# Mutations in a nanobody designed against CutA

The starting design was a nanobody (VHH) modeled against the bacterial divalent-cation tolerance protein CutA.

Target sequence: MTRSTPKSPIVLAWTSCPDQAGAQAIAATLVGERLAACVNRIGGVSSTYFWDGRLQEDAEVLLVMKTTAARLPDLKARLLTLHPYELPELIAVEVVGGNESYLDWVRQGVALPNEALANED

Starting nanobody: EVQLVESGGGVVQPGGSLRLSCAASGFTSRSARYSWVRQAPGKGPEWVSSIYVGLDLILYADSVKGRFTISRDNSKNTLYLQMNSLRPEDTALYYCAKEFWRSHGKIVYSSQGTLVTVSS

A model of the two together, with the target as the first chain:
């Protein structure tokens, strides 16, 4: 009998991009490399912040990335190489629950090959 | 300091071609976007084309798609714009720009511009 392995928690992570084309390229890369199972691109976002002592407003595109806590360090490393900002936003929250079949789909979508070991040849 | 120097402007007949160059000097960053922008007489700036360094992503304005090609020679740190099938409405001052972001905040470097005139 195989021992049960603790499931990695699901996390939602956010980053902001300056335009849709760059956001789409980042999303495609993160999903294609199995660092996120899904990435939502949200337009119509206005960002307000202080920059150089002045209040600024910019239009941005928000990416919401669905992944696991186990994959988050690799996602972060990759995002920092792709992102057009020198100091890109990357913040994450843990998902406390949801549709378990969907959450398992996220886990499978980002699973490392060696986690799918052995007897399925 | 980043400096951008463009060349290749001139007068050309409709249907003709020109190739613009933009040599960049100073430090480089993998987190940058290079663009060509044009400004016709009496009009505001119009974005033409961009290339992202880190993503190797190329974009064009609809008005130039299929006629203009942006490219970059990494060894020479030089940006190019090949303009084919030129039309009178392409007449403008063309300049290149480098855009650089920290966190949300943008820094823009731009060249002074080279005039392209398309007339018979």
């Amino acid at each position: 009998m195989t021992r049960s392995t603790p499931k990695s928690p699901i996390v939602l992570a956010w980053t902001s991009c300056p335009d849709q084309a760059g956001a789409q390229a980042i999303a495609a890369t993160l999903v294609g490399e199995r660092l996120a199972a899904c990435v939502n691109r949200i337009g119509g976002v206005s960002s307000t912040y202080f920059w150089d002592g002045r209040l600024q407003e910019d239009a941005e595109v928000l990416l919401v990335m669905k992944t696991t806590a186990a994959r988050l360090p690799d996602l972060k490393a990759r995002l920092l190489t792709l992102h057009p900002y020198e100091l890109p936003e990357l913040i994450a929250v843990e998902v406390v629950g949801g549709n378990e079949s969907y959450l398992d789909w996220v886990r499978q979508g980002v699973a490392l090959p060696n986690e799918a070991l052995a007897n399925e040849d | 300091e980043v400096q951008l120097v463009e060349s290749g402007g001139g007068v050309v007949q409709p249907g003709g071609s020109l190739r613009l160059s933009c040599a960049a000097s100073g430090f480089t960053s993998r987190s940058a976007r290079y663009s060509w922008v044009r400004q016709a007489p009496g009009k505001g700036p119009e974005w033409v084309s961009s290339i992202y360094v880190g993503l190797d992503l190329i974009l064009y304005a609809d008005s130039v798609k299929g006629r203009f090609t942006i490219s970059r020679d990494n060894s020479k740190n030089t940006l190019y714009l090949q303009m084919n099938s030129l039309r009178p409405e392409d007449t403008a001052l063309y300049y290149c720009a480098k855009e650089f972001w920290r966190s949300h905040g943008k820094i823009v470097y731009s060249s002074q511009g080279t005039l392209v005139t398309v007339s018979s």

Numbering is sequential along each chain and follows no antibody scheme. The binder's F100 to H104 lay along the target's P84 to L87 loop and reached its strand residues Y49, W51 and E60. Binder R33 and Y52 engaged target D19, while binder L55, L57 and L59 covered a helical patch formed by target A21, G22, A25 and L82.

All structures and mutation effects were computational predictions, and none was measured.

## G to H at position 105

Binder G105 only grazed target Y49. With histidine, predicted affinity was higher than that of the starting design, and this variant became the running best. H105 hydrogen-bonded to target Y49 and lay against Y49 and W51. These contacts apparently outweighed the backbone hydrogen bonds lost by binder R30 and R102.

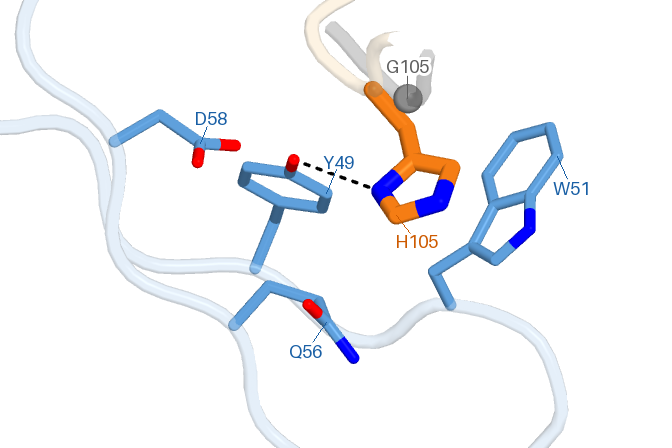
G to H at position 105, with the old residue in gray, the new in orange and target Y49, W51, Q56 and D58 in blue. These views use one predicted model apiece and draw its polar contacts as dashes; the discussion ignores those that don't recur across predictions.

## S to K at position 31

Binder S31 hydrogen-bonded to the backbone of target H83 and touched P84. The affinity prediction was an improvement over the running best, and the mutation was kept. K31 bonded to the backbone of target L80, H83 and Y85. Lysine's reach and charge probably suit the carbonyls exposed where this helix ends.

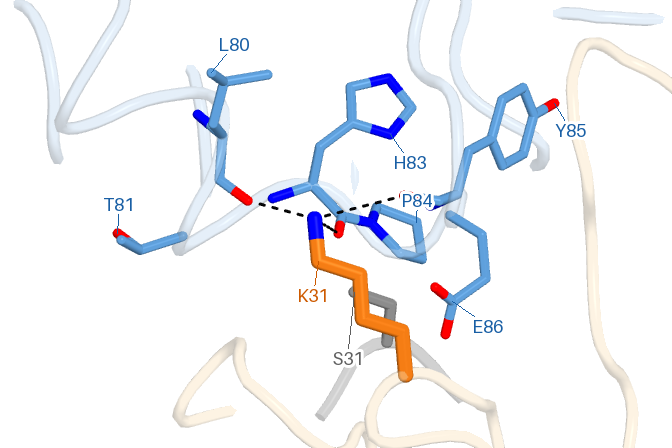
S to K at position 31, beside target L80, H83, P84 and Y85.

## S to T at position 103

Binder S103 rested against target L87. When threonine was modeled, the complex was essentially unaffected, and serine stayed. T103 only brushed target Y85 and L87, so its extra methyl group seemed to add little.

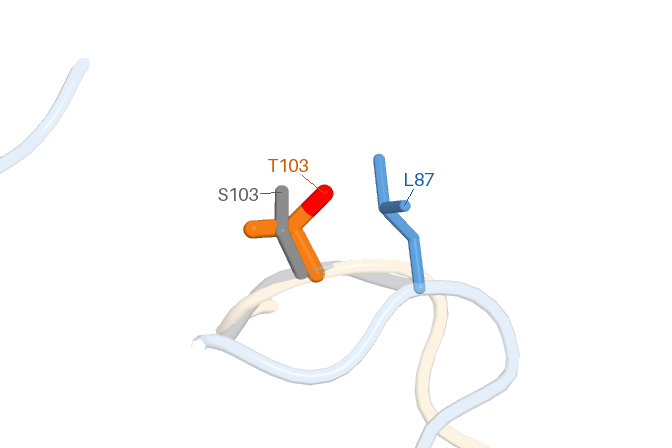
S to T at position 103, beside target L87.

## H to L at position 105

Binder H105 lay against target Y49 and W51 and hydrogen-bonded to both. The variant's predicted affinity was lower than that of the running best. Leucine touched both rings and target Q56, with a backbone hydrogen bond to Y49. Nonpolar contact likely could not replace histidine's side-chain bonds.

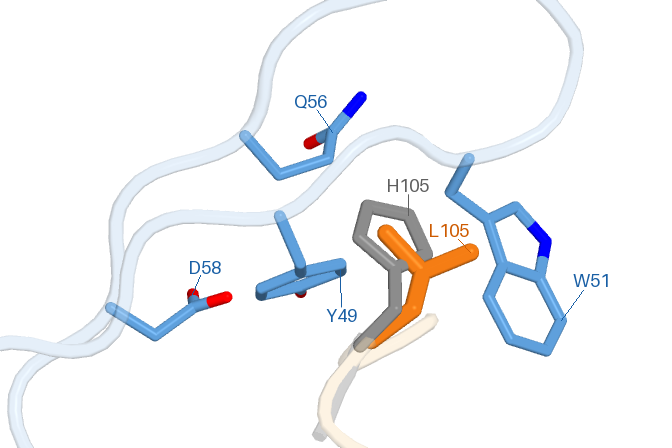
H to L at position 105, beside target Y49, W51 and Q56.

## K to F at position 31 and H to Y at position 104

Binder K31 bonded to the backbone of target L80, H83 and Y85, while binder H104 touched target Y49 and hydrogen-bonded to E60. The affinity prediction was a steep decline from the running best. The binder could not be placed reliably. Losing either set of polar contacts may have mattered, but the effects could not be separated.

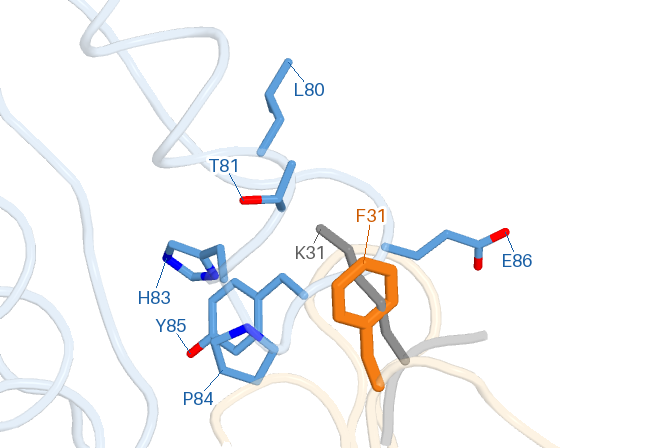
K to F at position 31, with target L80, H83 and Y85.

## W to D at position 101 and R to V at position 102

Binder W101 sat against target P18, P84 and Y85, and binder R102 against target W51. When the pair was modeled, the complex was strongly destabilized. D101 kept the contact with target Y85 and a backbone bond to E86 but lost the prolines, while V102 still met target W51. Replacing a broad ring with a charge beside target E86 was plausibly costly, although neither mutation was tried alone.

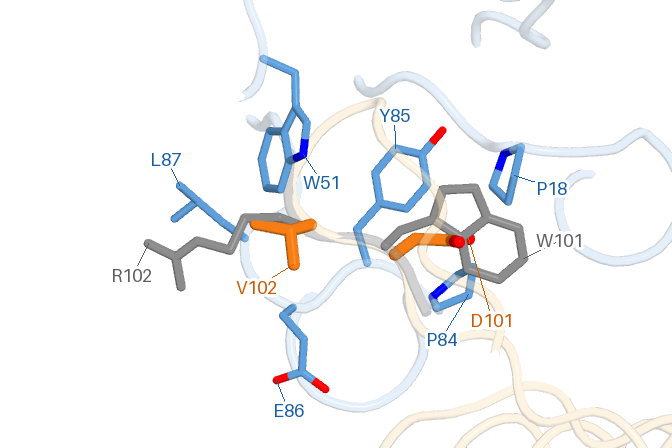
W to D at position 101 and R to V at position 102, with target P18, W51, P84, Y85 and E86.

## R to W at position 33 and H to M at position 105

Binder R33 formed a salt bridge with target D19, and binder H105 hydrogen-bonded to target Y49 and W51. Computed affinity was far lower than that of the running best. No dependable binding geometry emerged. Tryptophan cannot form a salt bridge and methionine hydrogen-bonds poorly, so either could have contributed.

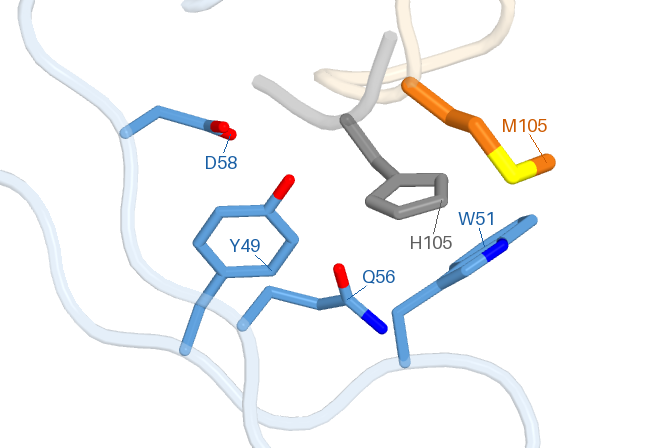
H to M at position 105, with target Y49, W51 and Q56.

## R to H at position 30 and R to K at position 33

Binder R30 hardly reached target E86, whereas binder R33 paired with target D19. The affinity prediction showed no real departure from the running best, and neither mutation was kept. H30 remained peripheral and K33 preserved the salt bridge, suggesting that either positive side chain could serve at position 33.

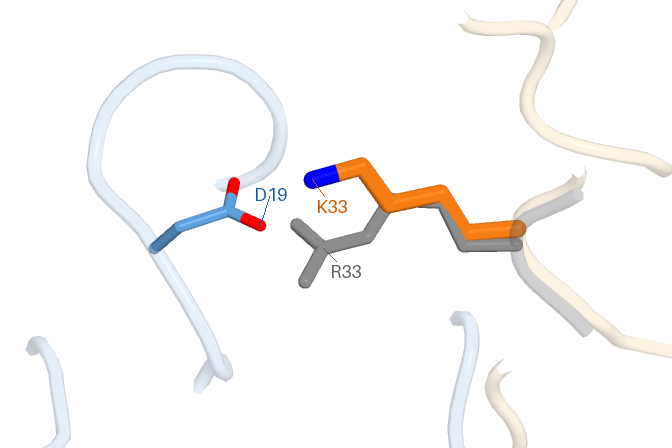
R to K at position 33, beside target D19.

## G to S at position 54 and R to F at position 102

Binder G54 skimmed target T81 and L82, and binder R102 leaned on target W51. When both mutations were modeled, the complex was stabilized, and the pair entered the running best.

S54 hydrogen-bonded to the backbone of target L82, and F102 spread across target W51, E86 and L87. Binder Y52 also settled against target P18, D19 and P84, although binder F100 lost touch with target E86 and binder W101 with target P84. The gain may have come from the new bond, the aromatic contact or both.

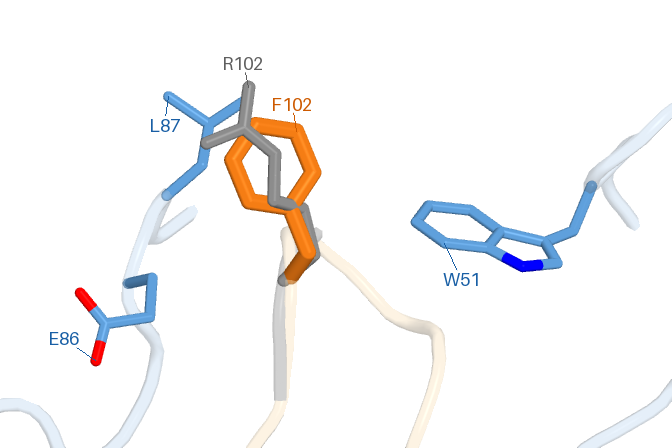
R to F at position 102, beside target W51, E86 and L87.

## L to W at position 55

Binder L55 nestled among target G22, A25, I26 and L82. The variant's predicted affinity was far below that of the running best. Tryptophan kept those neighbors, reached target P84 and bonded to the backbone of L82. However, binder S54 lost its bond to that same residue, and binder Y52 lost target P18 and P84. The larger ring probably crowded them out.

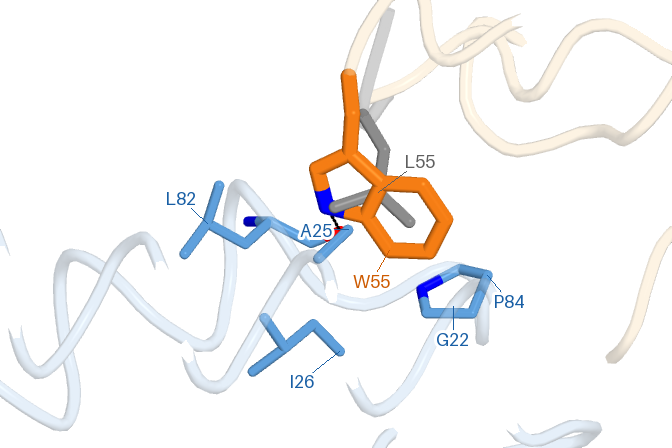
L to W at position 55, among target G22, A25, I26, L82 and P84.

## S to I at position 54 and L to Y at position 59

Binder S54 bonded to the backbone of target L82, and binder L59 touched target A21. The affinity prediction was a decline from the running best. I54 traded the bond for contact with target T81 and L82, while Y59 kept target A21 and bonded to D19. Backbone bonding also changed at binder S103 and H104. The missing serine hydroxyl or the added bulk at position 59 could have been responsible.

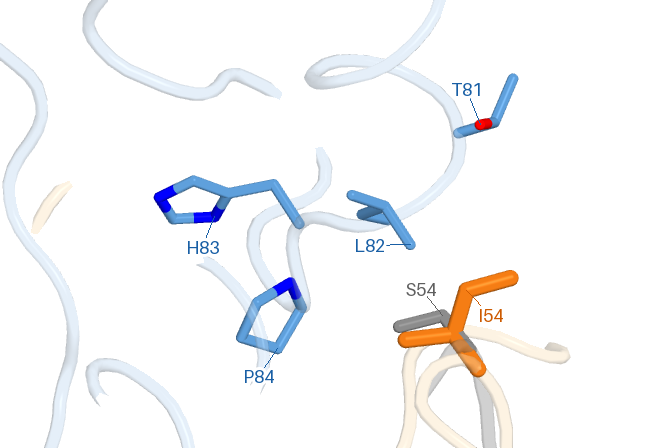
S to I at position 54, beside target T81, L82, H83 and P84.

## H to G at position 105

Binder H105 bonded to target Y49 and W51 and by now also touched Q56. When the return to glycine was modeled, the complex was destabilized. G105 made only faint contact with the rings. Binder F102 gained backbone bonds to target E86 and L87, but these apparently did not make up for the histidine.

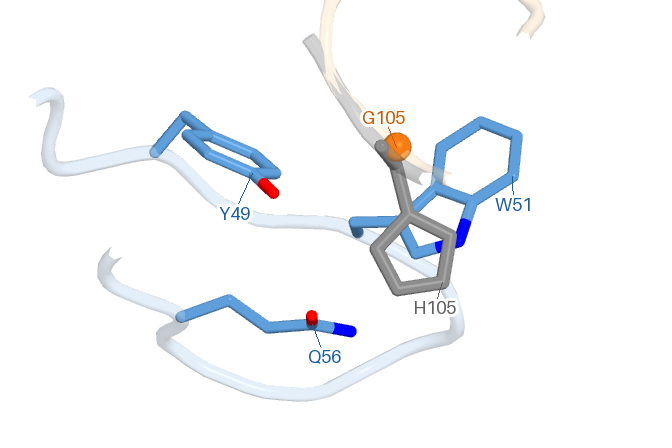
H to G at position 105, beside target Y49, W51 and Q56.

## S to K at position 29 and S to F at position 103

Binder S29 hydrogen-bonded to target E86, and binder S103 touched target L87 and paired with its backbone. Expected affinity was lower than that of the running best. K29 found no lasting partner, F103 retained serine's contacts, and binder Y52 no longer pressed against target P18 and D19. The lost bond at position 29 was a plausible cause, but so was the bulk at position 103.

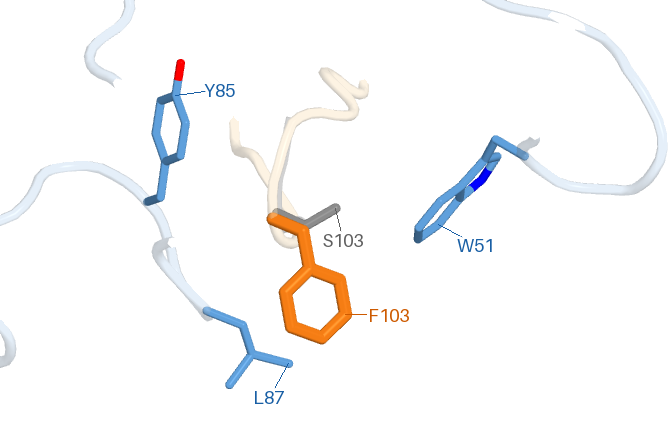
S to F at position 103, beside target W51, Y85 and L87.

## R to A at position 33 and S to R at position 54

Binder R33 paired with target D19, and binder S54 with the backbone of target L82. The affinity prediction was a decline from the running best. Alanine lost the salt bridge, R54 bonded instead to the backbone of target T81, and binder Y52 loosened from target P18 and D19. The missing charge pair likely contributed, though its effect was not isolated.

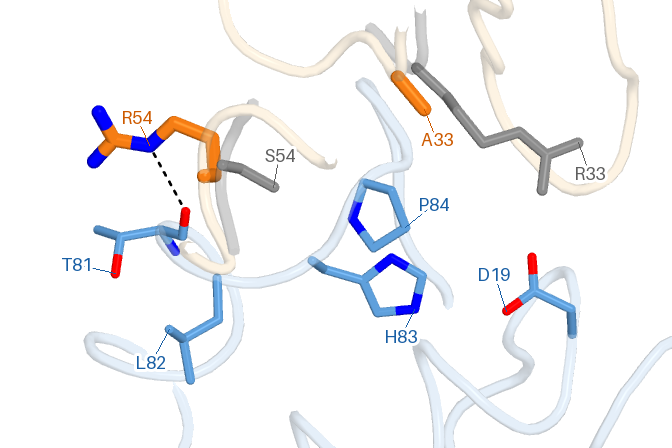
R to A at position 33 and S to R at position 54, with target D19, T81 and L82.

## L to F at position 59

Binder L59 rested on target A21. When phenylalanine was modeled, the complex was destabilized. F59 touched the same residue, so the contacts did not explain the result.

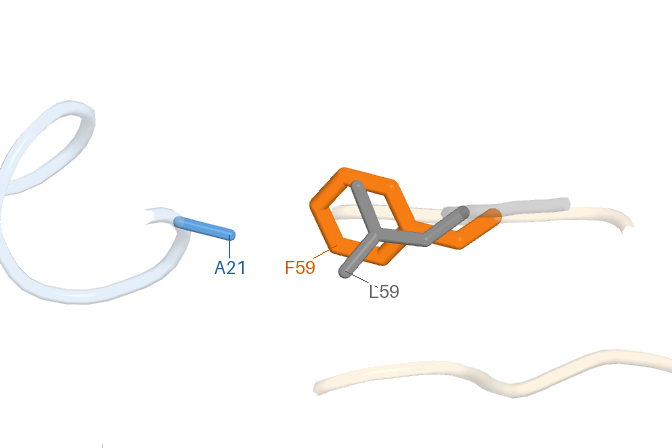
L to F at position 59, beside target A21.

## S to R at position 103

Binder S103 lay against target L87, with a hydrogen bond between their backbones. The variant's predicted affinity was lower than that of the running best. Arginine kept the contact but lost the bond, even as binder W101 regained target P84. The long, charged side chain may have shifted the loop.

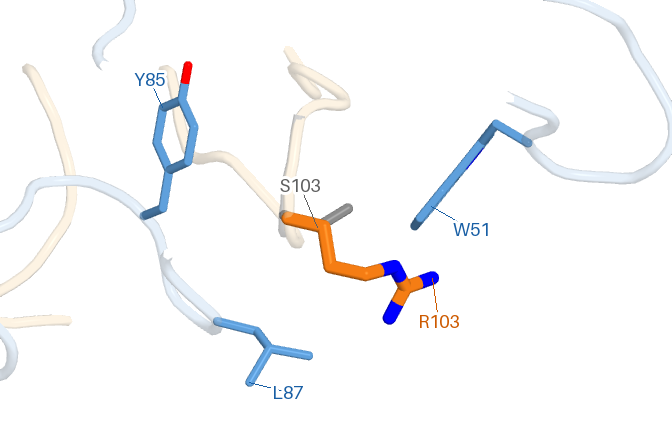
S to R at position 103, beside target W51, Y85 and L87.

## The final design and what the predictions favored

The overall best carried S to K at position 31, G to S at position 54, R to F at position 102 and G to H at position 105. Its interface was modeled confidently, and its predicted binding was far better than that of the starting design.

Final nanobody: EVQLVESGGGVVQPGGSLRLSCAASGFTSRKARYSWVRQAPGKGPEWVSSIYVSLDLILYADSVKGRFTISRDNSKNTLYLQMNSLRPEDTALYYCAKEFWFSHHKIVYSSQGTLVTVSS

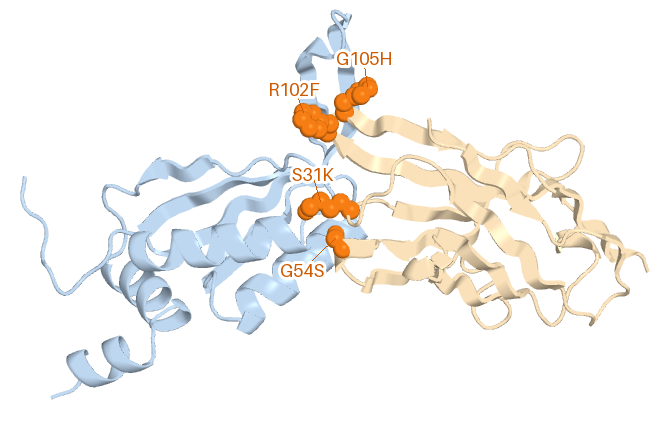
The final complex, with the target in pale blue, the binder in pale orange and the mutated side chains as orange spheres.

The predictions favored hydrogen-bond donors facing the exposed backbone from target L80 to Y85: lysine at binder position 31 and, less certainly, serine at 54. Target D19 was served by either arginine or lysine at binder position 33. Beside target Y49 and W51, binder position 105 favored histidine, a ring that can also hydrogen-bond, over leucine or glycine.

Nonpolar contact came from a medium-sized leucine at binder position 55 and aromatic rings at 101 and 102, while binder S29 and H104 bonded to target glutamates. Support for positions 29, 54, 101, 102 and 104 came only from paired mutations.

The predictions argued against tryptophan at binder position 55, aromatic rings at 59 and large side chains at 103, where serine or threonine sufficed. Added bulk was a poor trade when it came at the cost of existing hydrogen bonds.